# Nanobody variants against a Bacteroidota DUF3291 protein

The target was a DUF3291 domain-containing protein from Bacteroidota.

Target sequence: MIISTTELRVKDLLQLPLFFRLSKASVEQARRAPGNLQVSVRGTLLSGMTLTAWKDEASMMAYRNSGAHAEAMRNLKKVTRRYRTIWYEADGIPNWKEARQKLLQKPFREF

Starting nanobody, numbered sequentially along the chain: QVQLQESGGGLVQAGGSLRLSCATSTHLSGNYILAWFRQAPGKEREFVAVLLWRDDRTDYANSVKNRFTISRDNAKNTVYLQMNSLKPEDTAVYYCAAFNLEVGWWELDENFNWGQGTQVTVSS

Predicted complex (target, then binder):
């Protein structure tokens, strides 16, 4: 299976309404997407992490490149101060501690 | 939780103006964000404008910048959306939303109190 994990920081308080709306739409799309195995979200007011699990890379990429997720990516600079993302092949769905350890391999992209 | 009631929608010709109102059920503290969203048929709700209650900072979607203005009347517990130079593509149901900053958790749609919406129709 493919695990995709993202960590992000929202730009500031003013961006929260747009950020939450884009995030909700992306989560709903992922839950309905062919090949999705899990969607998990956690965070504080301005910091968040997402974890998605996929049957294969093709299923994950089809999700990423369409619909609400594509719209969220077009708004990333407007709502996000920084983010980092990683995807990798795994035999099971990690817990949040394991998922965060994988993310530490990636630098943040700043806006 | 705060209750929201939108009003002021209607039919208007392209180039015209409307002012939407969003009445809140209680006085808002400085820990609230007020926003306008809109939804055209067959589309997802899209962001229009936002106002931070504490200090009146605002932001807008690019499609409405310089045409729409969000404002408030604190004494009336009301947020406004002044819509000028209206275009047919502005046709949508307009929703007011309130977000309480003290919630502190990621509960996506549960972090917003939504109104029922008001229809805006812009004819050519």
């Amino acid at each position: 299976m493919i695990i995709s994990t993202t960590e992000l920081r929202v730009k500031d308080l003013l961006q929260l309404p747009l950020f939450f709306r884009l995030s909700k739409a992306s989560v709903e799309q992922a839950r309905r997407a062919p090949g999705n195995l899990q969607v998990s979200v956690r965070g504080t007011l301005l910091s968040g992490m997402t974890l998605t699990a996929w049957k294969d890379e093709a299923s994950m990429m089809a999700y990423r490149n369409s619909g609400a997720h594509a719209e969220a990516m077009r708004n990333l600079k407007k709502v996000t101060r920084r983010y980092r993302t990683i995807w990798y092949e795994a035999d099971g769905i990690p817990n949040w501690k394991e998922a965060r350890q994988k993310l530490l391999q990636k630098p943040f992209r700043e806006f | 939780q705060v209750q929201l009631q939108e009003s002021g929608g209607g039919l208007v010709q392209a180039g015209g103006s409307l002012r939407l109102s969003c009445a809140t059920s209680t006085h808002l503290s400085g820990n609230y964000i007020l926003a306008w969203f809109r939804q055209a048929p067959g589309k997802e709700r899209e962001f229009v404008a936002v106002l931070l209650w504490r200090d009146d900072r605002t932001d807008y979607a690019n499609s409405v910048k310089n045409r729409f203005t969000i404002s408030r009347d604190n004494a009336k517990n009301t947020v406004y959306l002044q819509m000028n130079s209206l275009k047919p593509e502005d046709t949508a149901v307009y929703y007011c939303a309130a977000f309480n900053l003290e919630v502190g958790w990621w509960e996506l749609d549960e972090n917003f109190n939504w109104g029922q919406g008001t229809q805006v129709t812009v004819s050519s």

All structures and outcomes here came from computational prediction, and none was measured in an experiment.

## F112Y

F112Y, in CDR3, left the modelled interface essentially unchanged. The nanobody could not be placed reliably on the target with or without the added hydroxyl, so there were no contacts to compare. The starting design remained the parent.

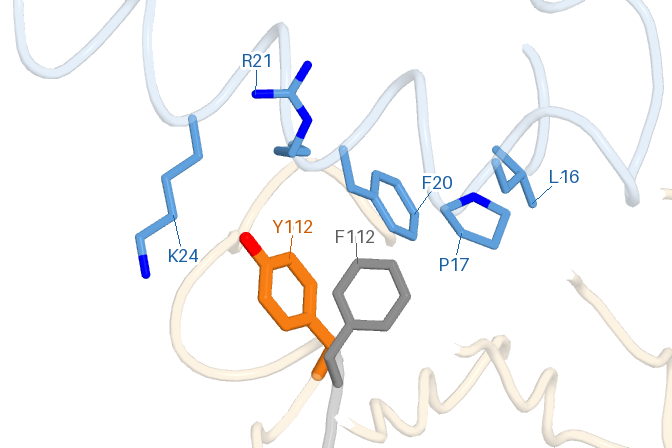
F112Y near target L16, P17, F20, R21 and K24, with the old side chain gray, the new one orange and target residues blue. Only one of the repeated predictions is pictured each time, with dashes for its possible hydrogen bonds; the discussion ignores those that don't recur across predictions.

## G104R

With G104R, also in CDR3, the modelled interface improved, and this variant became the parent. The nanobody now had a defined pose, yet R104 made no consistent contact with the target, so contacts did not explain the gain. Replacing a flexible glycine may have restricted the loop to shapes that presented its neighbors better.

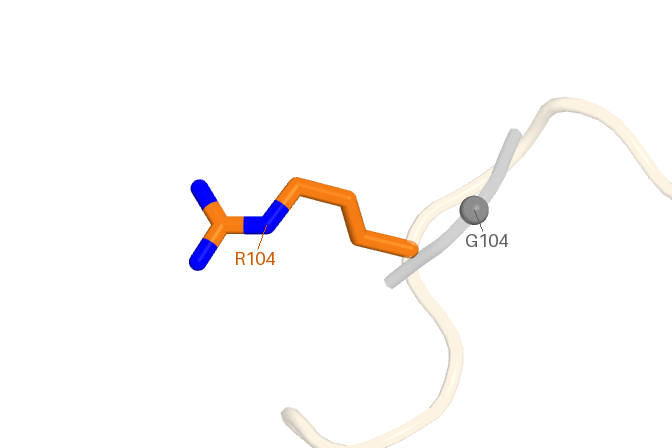
G104R, with the old binder overlaid on the new pose and no target residue close enough to draw.

## L51K

The CDR2 edit L51K was expected to hurt and was dropped. L51 had only grazed target L14, but with lysine the pose became uncertain. So light a contact hardly explained this, and the charge may instead have disturbed the nanobody's own packing.

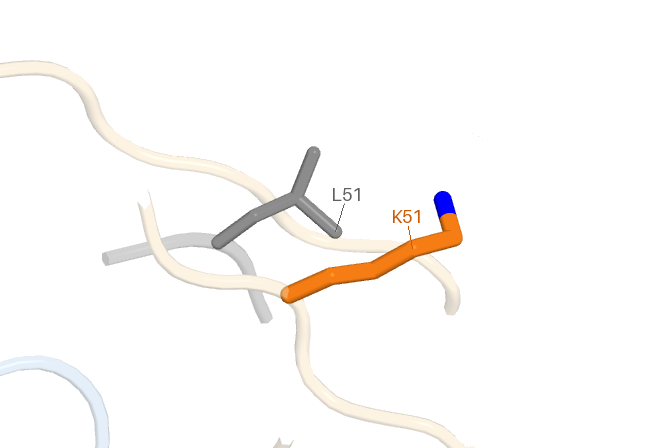
L51K, with no target residue close enough to draw.

## V50Y, R57K and T58I

Predicted affinity decreased sharply with the CDR2 edits V50Y, R57K and T58I, which were discarded. In the parent, V50 sat against target L14 and P17, R57 formed a salt bridge with target D12 while lying along L14, and T58 brushed L14. The variant had no reliable pose. Tyrosine may have crowded the nonpolar patch, or lysine may have matched arginine's charge without its reach, but the effects could not be separated.

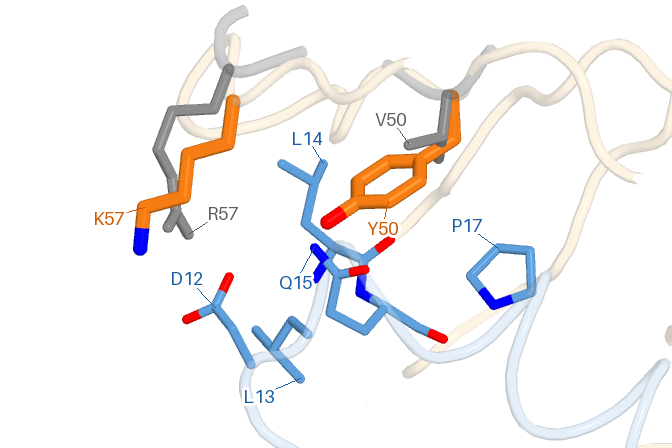
V50Y and R57K overlaid on the parent's pose, near target D12, L13, L14, Q15 and P17.

## W105L, W106S and L108M

The CDR3 set W105L, W106S and L108M made the modelled interface deteriorate greatly and was not kept. W105 had contacted target F20 and L45 and hydrogen-bonded to the L45 backbone. W106 had covered target F19 and much of the stretch from R42 to G48, with hydrogen bonds to the T44 and S47 backbone, while L108 met target V27 and V41. No dependable pose remained. Removing both indole rings at once plausibly left too little to fill this surface, though no single edit could be blamed.

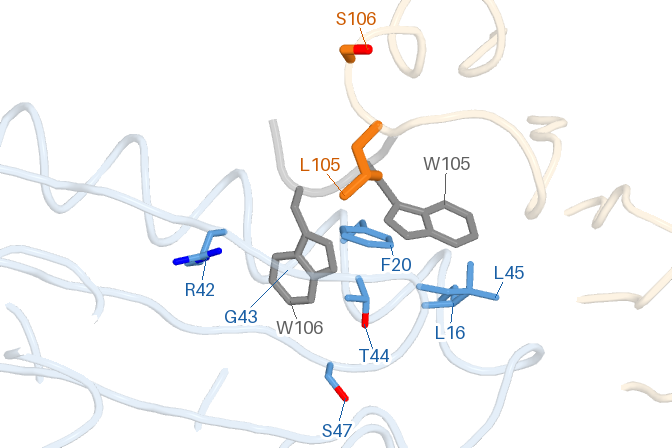
W105L and W106S overlaid on the parent's pose, near target L16, F20, R42 to L45 and S47.

## R57I

On its own, R57I in CDR2 was expected to hurt badly, and the parent was retained. The pose was no longer defined. Isoleucine could in principle offer a nonpolar surface to target L14, but it could not form the salt bridge with target D12. This suggested that arginine's long, charged side chain helped anchor the nanobody.

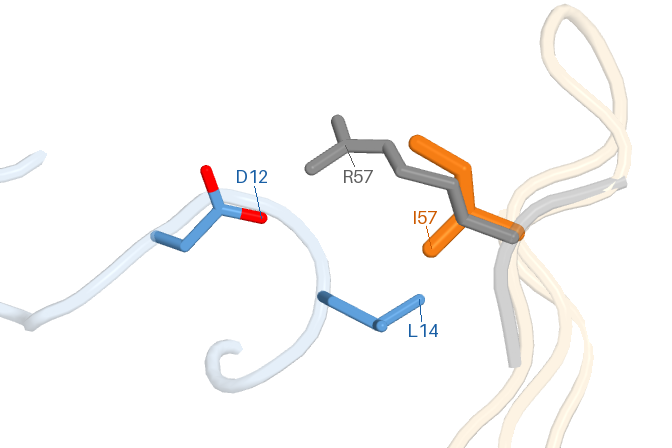
R57I overlaid on the parent's pose, near target D12 and L14.

## I33E

I33E, in CDR1, caused a large decrease in predicted affinity and was rejected. I33 had rested on target P17, whereas the glutamate variant could not be placed with confidence. A proline ring offers a carboxylate no partner, so burying the charge there was probably costly.

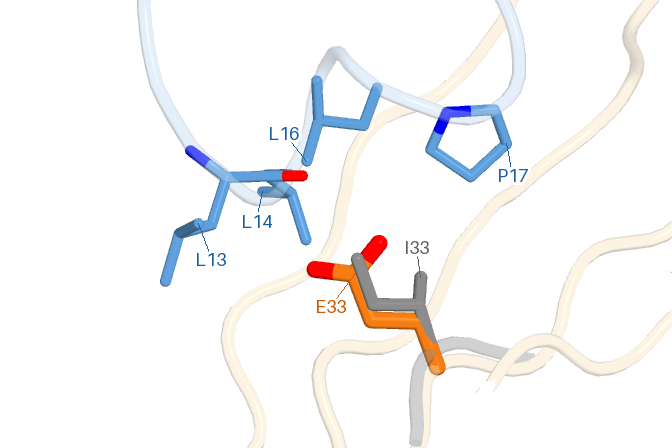
I33E overlaid on the parent's pose, near target L13, L14, L16 and P17.

## R54Y, W105Y and L108I

The modelled interface deteriorated severely when R54Y in CDR2 was combined with W105Y and L108I in CDR3, so none was kept. R54 had only skimmed target L13, while W105 and L108 held the nonpolar contacts described above. The variant lacked a settled pose. Tyrosine is aromatic but differs from tryptophan in size and hydrogen-bond geometry, which was one possible cause.

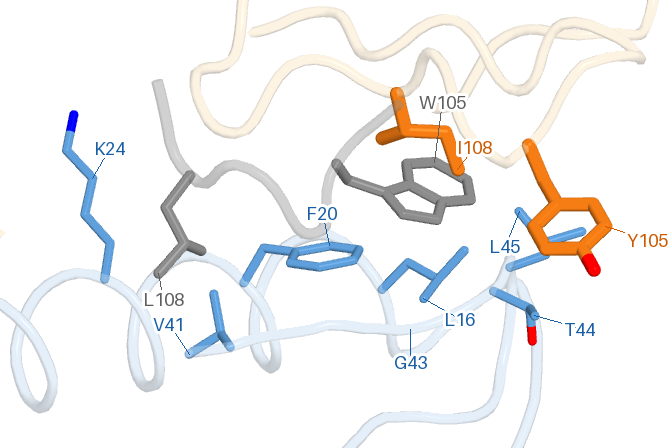
W105Y and L108I overlaid on the parent's pose, near target L16, F20, K24, V41 and G43 to L45.

## R57S, F99I and L101G

R57S in CDR2, with F99I and L101G in CDR3, was expected to hurt substantially and was set aside. Binder F99 had lain against target L16 and F20, and L101 against target L13. All three side chains shrank, and the pose became unreliable. Given R57I, losing the salt bridge to target D12 might have been enough, leaving the other edits' effects unknown.

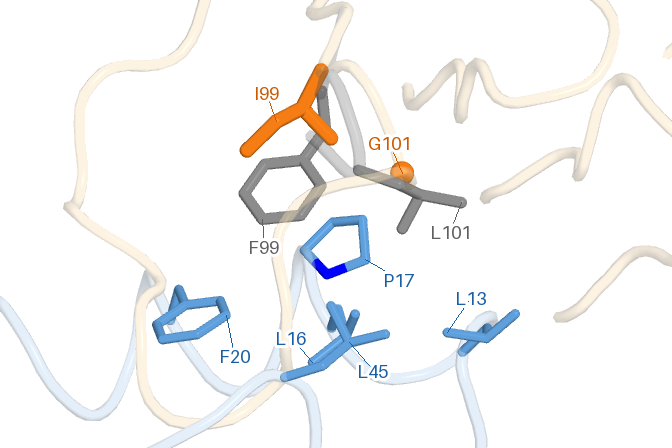
F99I and L101G overlaid on the parent's pose, near target L13, L16, P17, F20 and L45.

## D59N, L101G and W105Y

Predicted affinity decreased steeply with D59N in CDR2 plus L101G and W105Y in CDR3, and the parent stayed. D59 had touched target L14, hydrogen-bonded to Q15 and formed a salt bridge with K78. Asparagine removed the charge for that pairing, while the other edits trimmed side chains facing target L13, F20 and L45. Any of these could have accounted for the variant's uncertain placement.

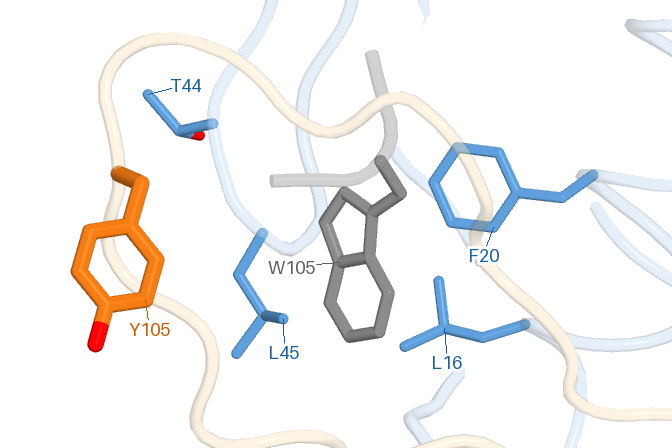
W105Y overlaid on the parent's pose, near target L16, F20, T44 and L45.

## D59E, L101W and L108V

Together, D59E in CDR2 and L101W and L108V in CDR3 made the modelled interface deteriorate markedly, and they were dropped. Again no trustworthy pose emerged. Glutamate kept the charge suited to target K78 but moved it outward, tryptophan added bulk beside target L13, and valine shortened the reach toward target V27 and V41. Which mattered was unresolved.

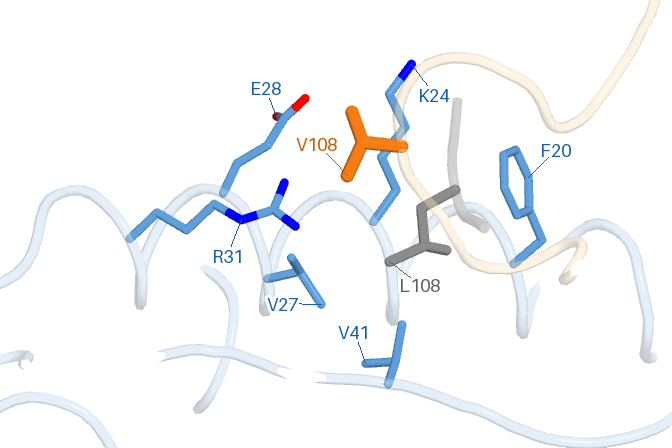
L108V near target F20, K24, V27, E28, R31 and V41.

## N111E

The single CDR3 edit N111E was expected to hurt greatly and was not adopted. N111 had no persistent target contact, so the contacts did not explain why the pose fell apart. A carboxylate may have been poorly accommodated within the loop or near the nonpolar interface.

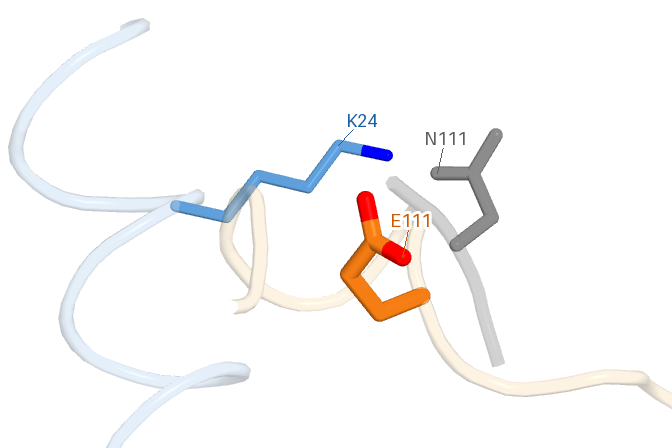
N111E overlaid on the parent's pose, near target K24.

## E107S, L108F and N111A

Predicted affinity increased with E107S, L108F and N111A in CDR3, making this variant the new parent. Neither E107 nor N111 had engaged the target consistently, but S107 now brushed target F20 and A111 sat against it. F108 lay along target F20, S23, K24 and V27, where leucine had met V27 and V41.

Elsewhere, binder D109 gained a salt bridge to target K24, and W105 reached target G43. Binder R45 moved away from the like-charged target R21, and L101 left target L13. Smaller side chains and an added ring may have let the loop fit closer around F20, although the credit belonged to the set.

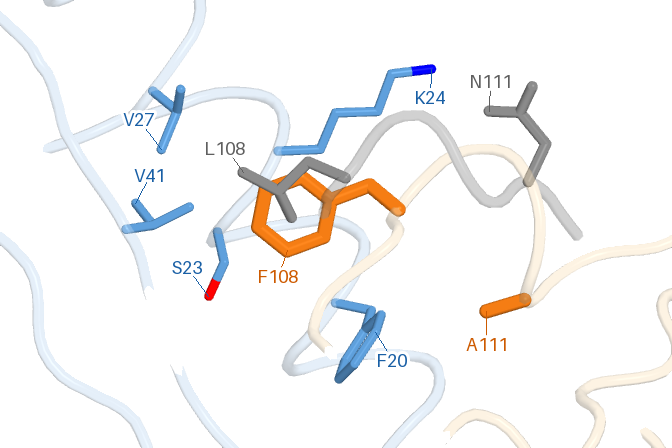
L108F and N111A near target F20, S23, K24, V27 and V41.

## V103F, S107V and F112V

The CDR3 edits V103F, S107V and F112V led to a large deterioration of the modelled interface and were discarded. V103 had grazed target L45, S107 had grazed F20, and F112 had covered P17 and F20. None of the replacements held a target contact. Binder F99, F108 and A111 also lost their respective contacts with target L16, V27 and F20, which new contacts with target L13 and V41 apparently did not offset. Losing the F112 ring was a plausible contributor, but it was not tested alone.

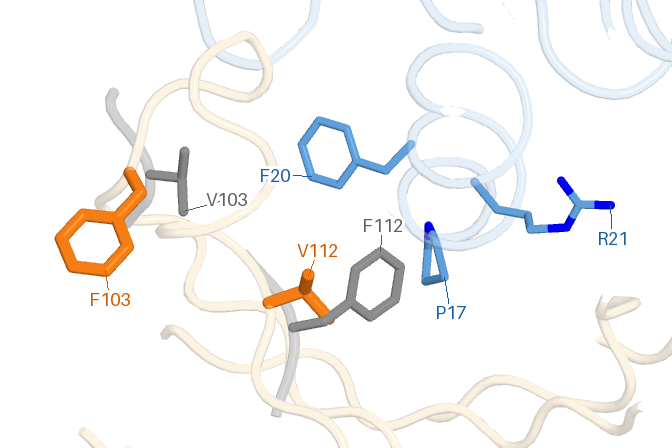
F112V and V103F near target P17, F20 and R21.

## W106D

W106D in CDR3 was expected to help greatly, and it was carried forward as the parent. W106 had contacted target L8, F19, F20, G43, S47 and G48 and hydrogen-bonded to the T44 backbone, whereas D106 only skimmed target V41.

The neighboring W105 now covered the residues W106 had contacted and also reached target V10, while binder V103 settled on target F20. The gain therefore probably came from a loop rearrangement that seated one tryptophan well, rather than from any contact of the aspartate. It came even though F108 left target V27 and binder R45 again approached target R21.

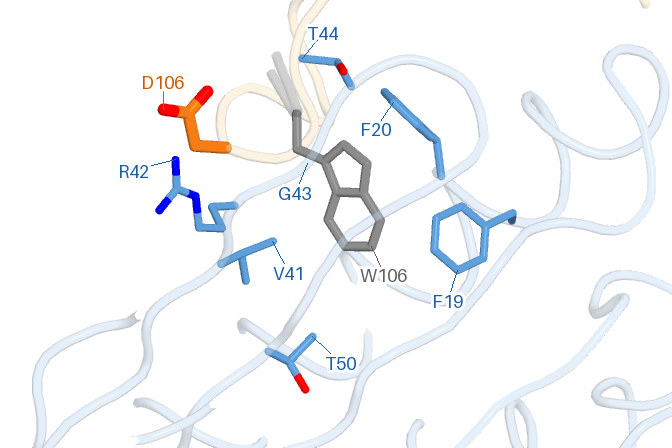
W106D near target F19, F20, V41 to T44 and T50.

## F108L

Restoring leucine in CDR3 with F108L made predicted affinity decrease, so phenylalanine stayed. F108 had spanned target F20, S23, K24 and V41, but leucine reached only F20. Binder W105 also lost target V10 and V41, and binder Y60 lost its backbone hydrogen bond to target K78, although a few contacts formed elsewhere. The larger ring appeared to fill the space between the target's helix and strand better.

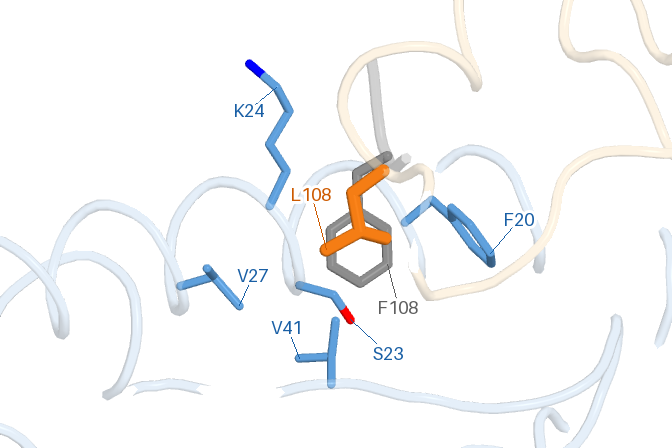
F108L near target F20, S23, K24, V27 and V41.

## I33L, E102R and V103G

With I33L in CDR1 and E102R and V103G in CDR3, the modelled interface deteriorated sharply, and the parent was kept. Position 33 traded its hold on target P17 for a glancing contact with L13. G103 left target F20 and only brushed T44 and L45, and position 102 stayed off the target. The salt bridge from binder R57 to target D12 also disappeared. These scattered losses suggested a shifted fit that could not be assigned to one edit.

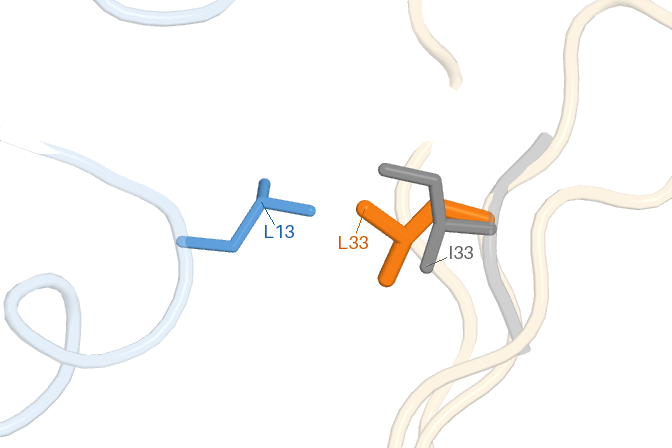
I33L near target L13, with the old binder overlaid on the new pose.

## R54S

The CDR2 edit R54S was expected to hurt and was left out. Arginine had lightly touched target L13, and serine made no lasting contact. Binder I33 and L52 moved onto L13 and W105 onto target L45, while binder F47 lost target K78. These mixed changes gave no clear explanation.

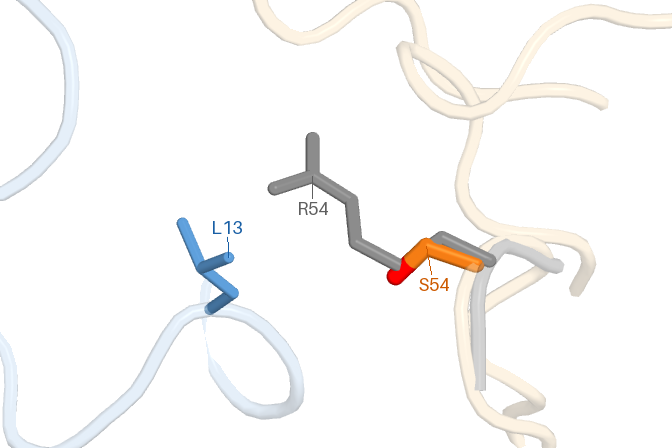
R54S near target L13.

## E102R

Predicted affinity decreased with E102R alone, and this CDR3 edit was not kept. Neither side chain contacted the target consistently. Binder D109 stopped lying against target K24, while W105 and F108 gained target L45 and V27, respectively. The charge reversal may have altered the loop indirectly, but the contacts did not establish a cause.

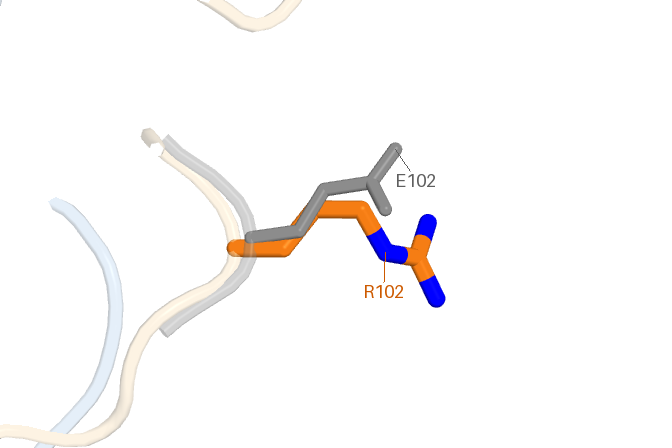
E102R, with no target residue close enough to draw.

## Final design and target preferences

The best design was the W106D variant, which carried G104R, W106D, E107S, L108F and N111A. Its modelled interface was confidently placed and greatly improved over the start.

Final sequence: QVQLQESGGGLVQAGGSLRLSCATSTHLSGNYILAWFRQAPGKEREFVAVLLWRDDRTDYANSVKNRFTISRDNAKNTVYLQMNSLKPEDTAVYYCAAFNLEVRWDSFDEAFNWGQGTQVTVSS

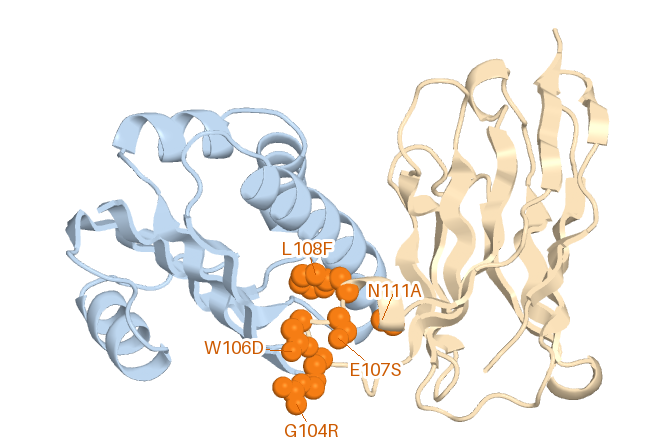
The final complex, with the target pale blue, the binder pale orange and side chains that differ from the start as orange spheres.

The predictions favored nonpolar and aromatic side chains around the target helix bearing P17 and F20, supplied by binder I33, F37, V50, F99, V103, A111 and F112. They also favored one large aromatic, W105, lying between target F19 and F20 and the V41 to G48 segment, where it hydrogen-bonded to the backbone. Beside it, phenylalanine at 108 was preferred to leucine, aspartate at 106 to a second tryptophan, and arginine at 104 to glycine.

Complementary charges surrounded this core: binder R57 paired with target D12, D59 with K78, and D109 with K24. Only R57 was tested by a single edit. Like charges remained close at binder R45 and target R21, and at binder D109 and target E28, with unknown cost.

The predictions argued against glutamate at 33 or 111, lysine at 51, arginine at 102, and giving up the arginine at 54 or 57. Every variant that replaced W105 also fared much worse, though always alongside other edits.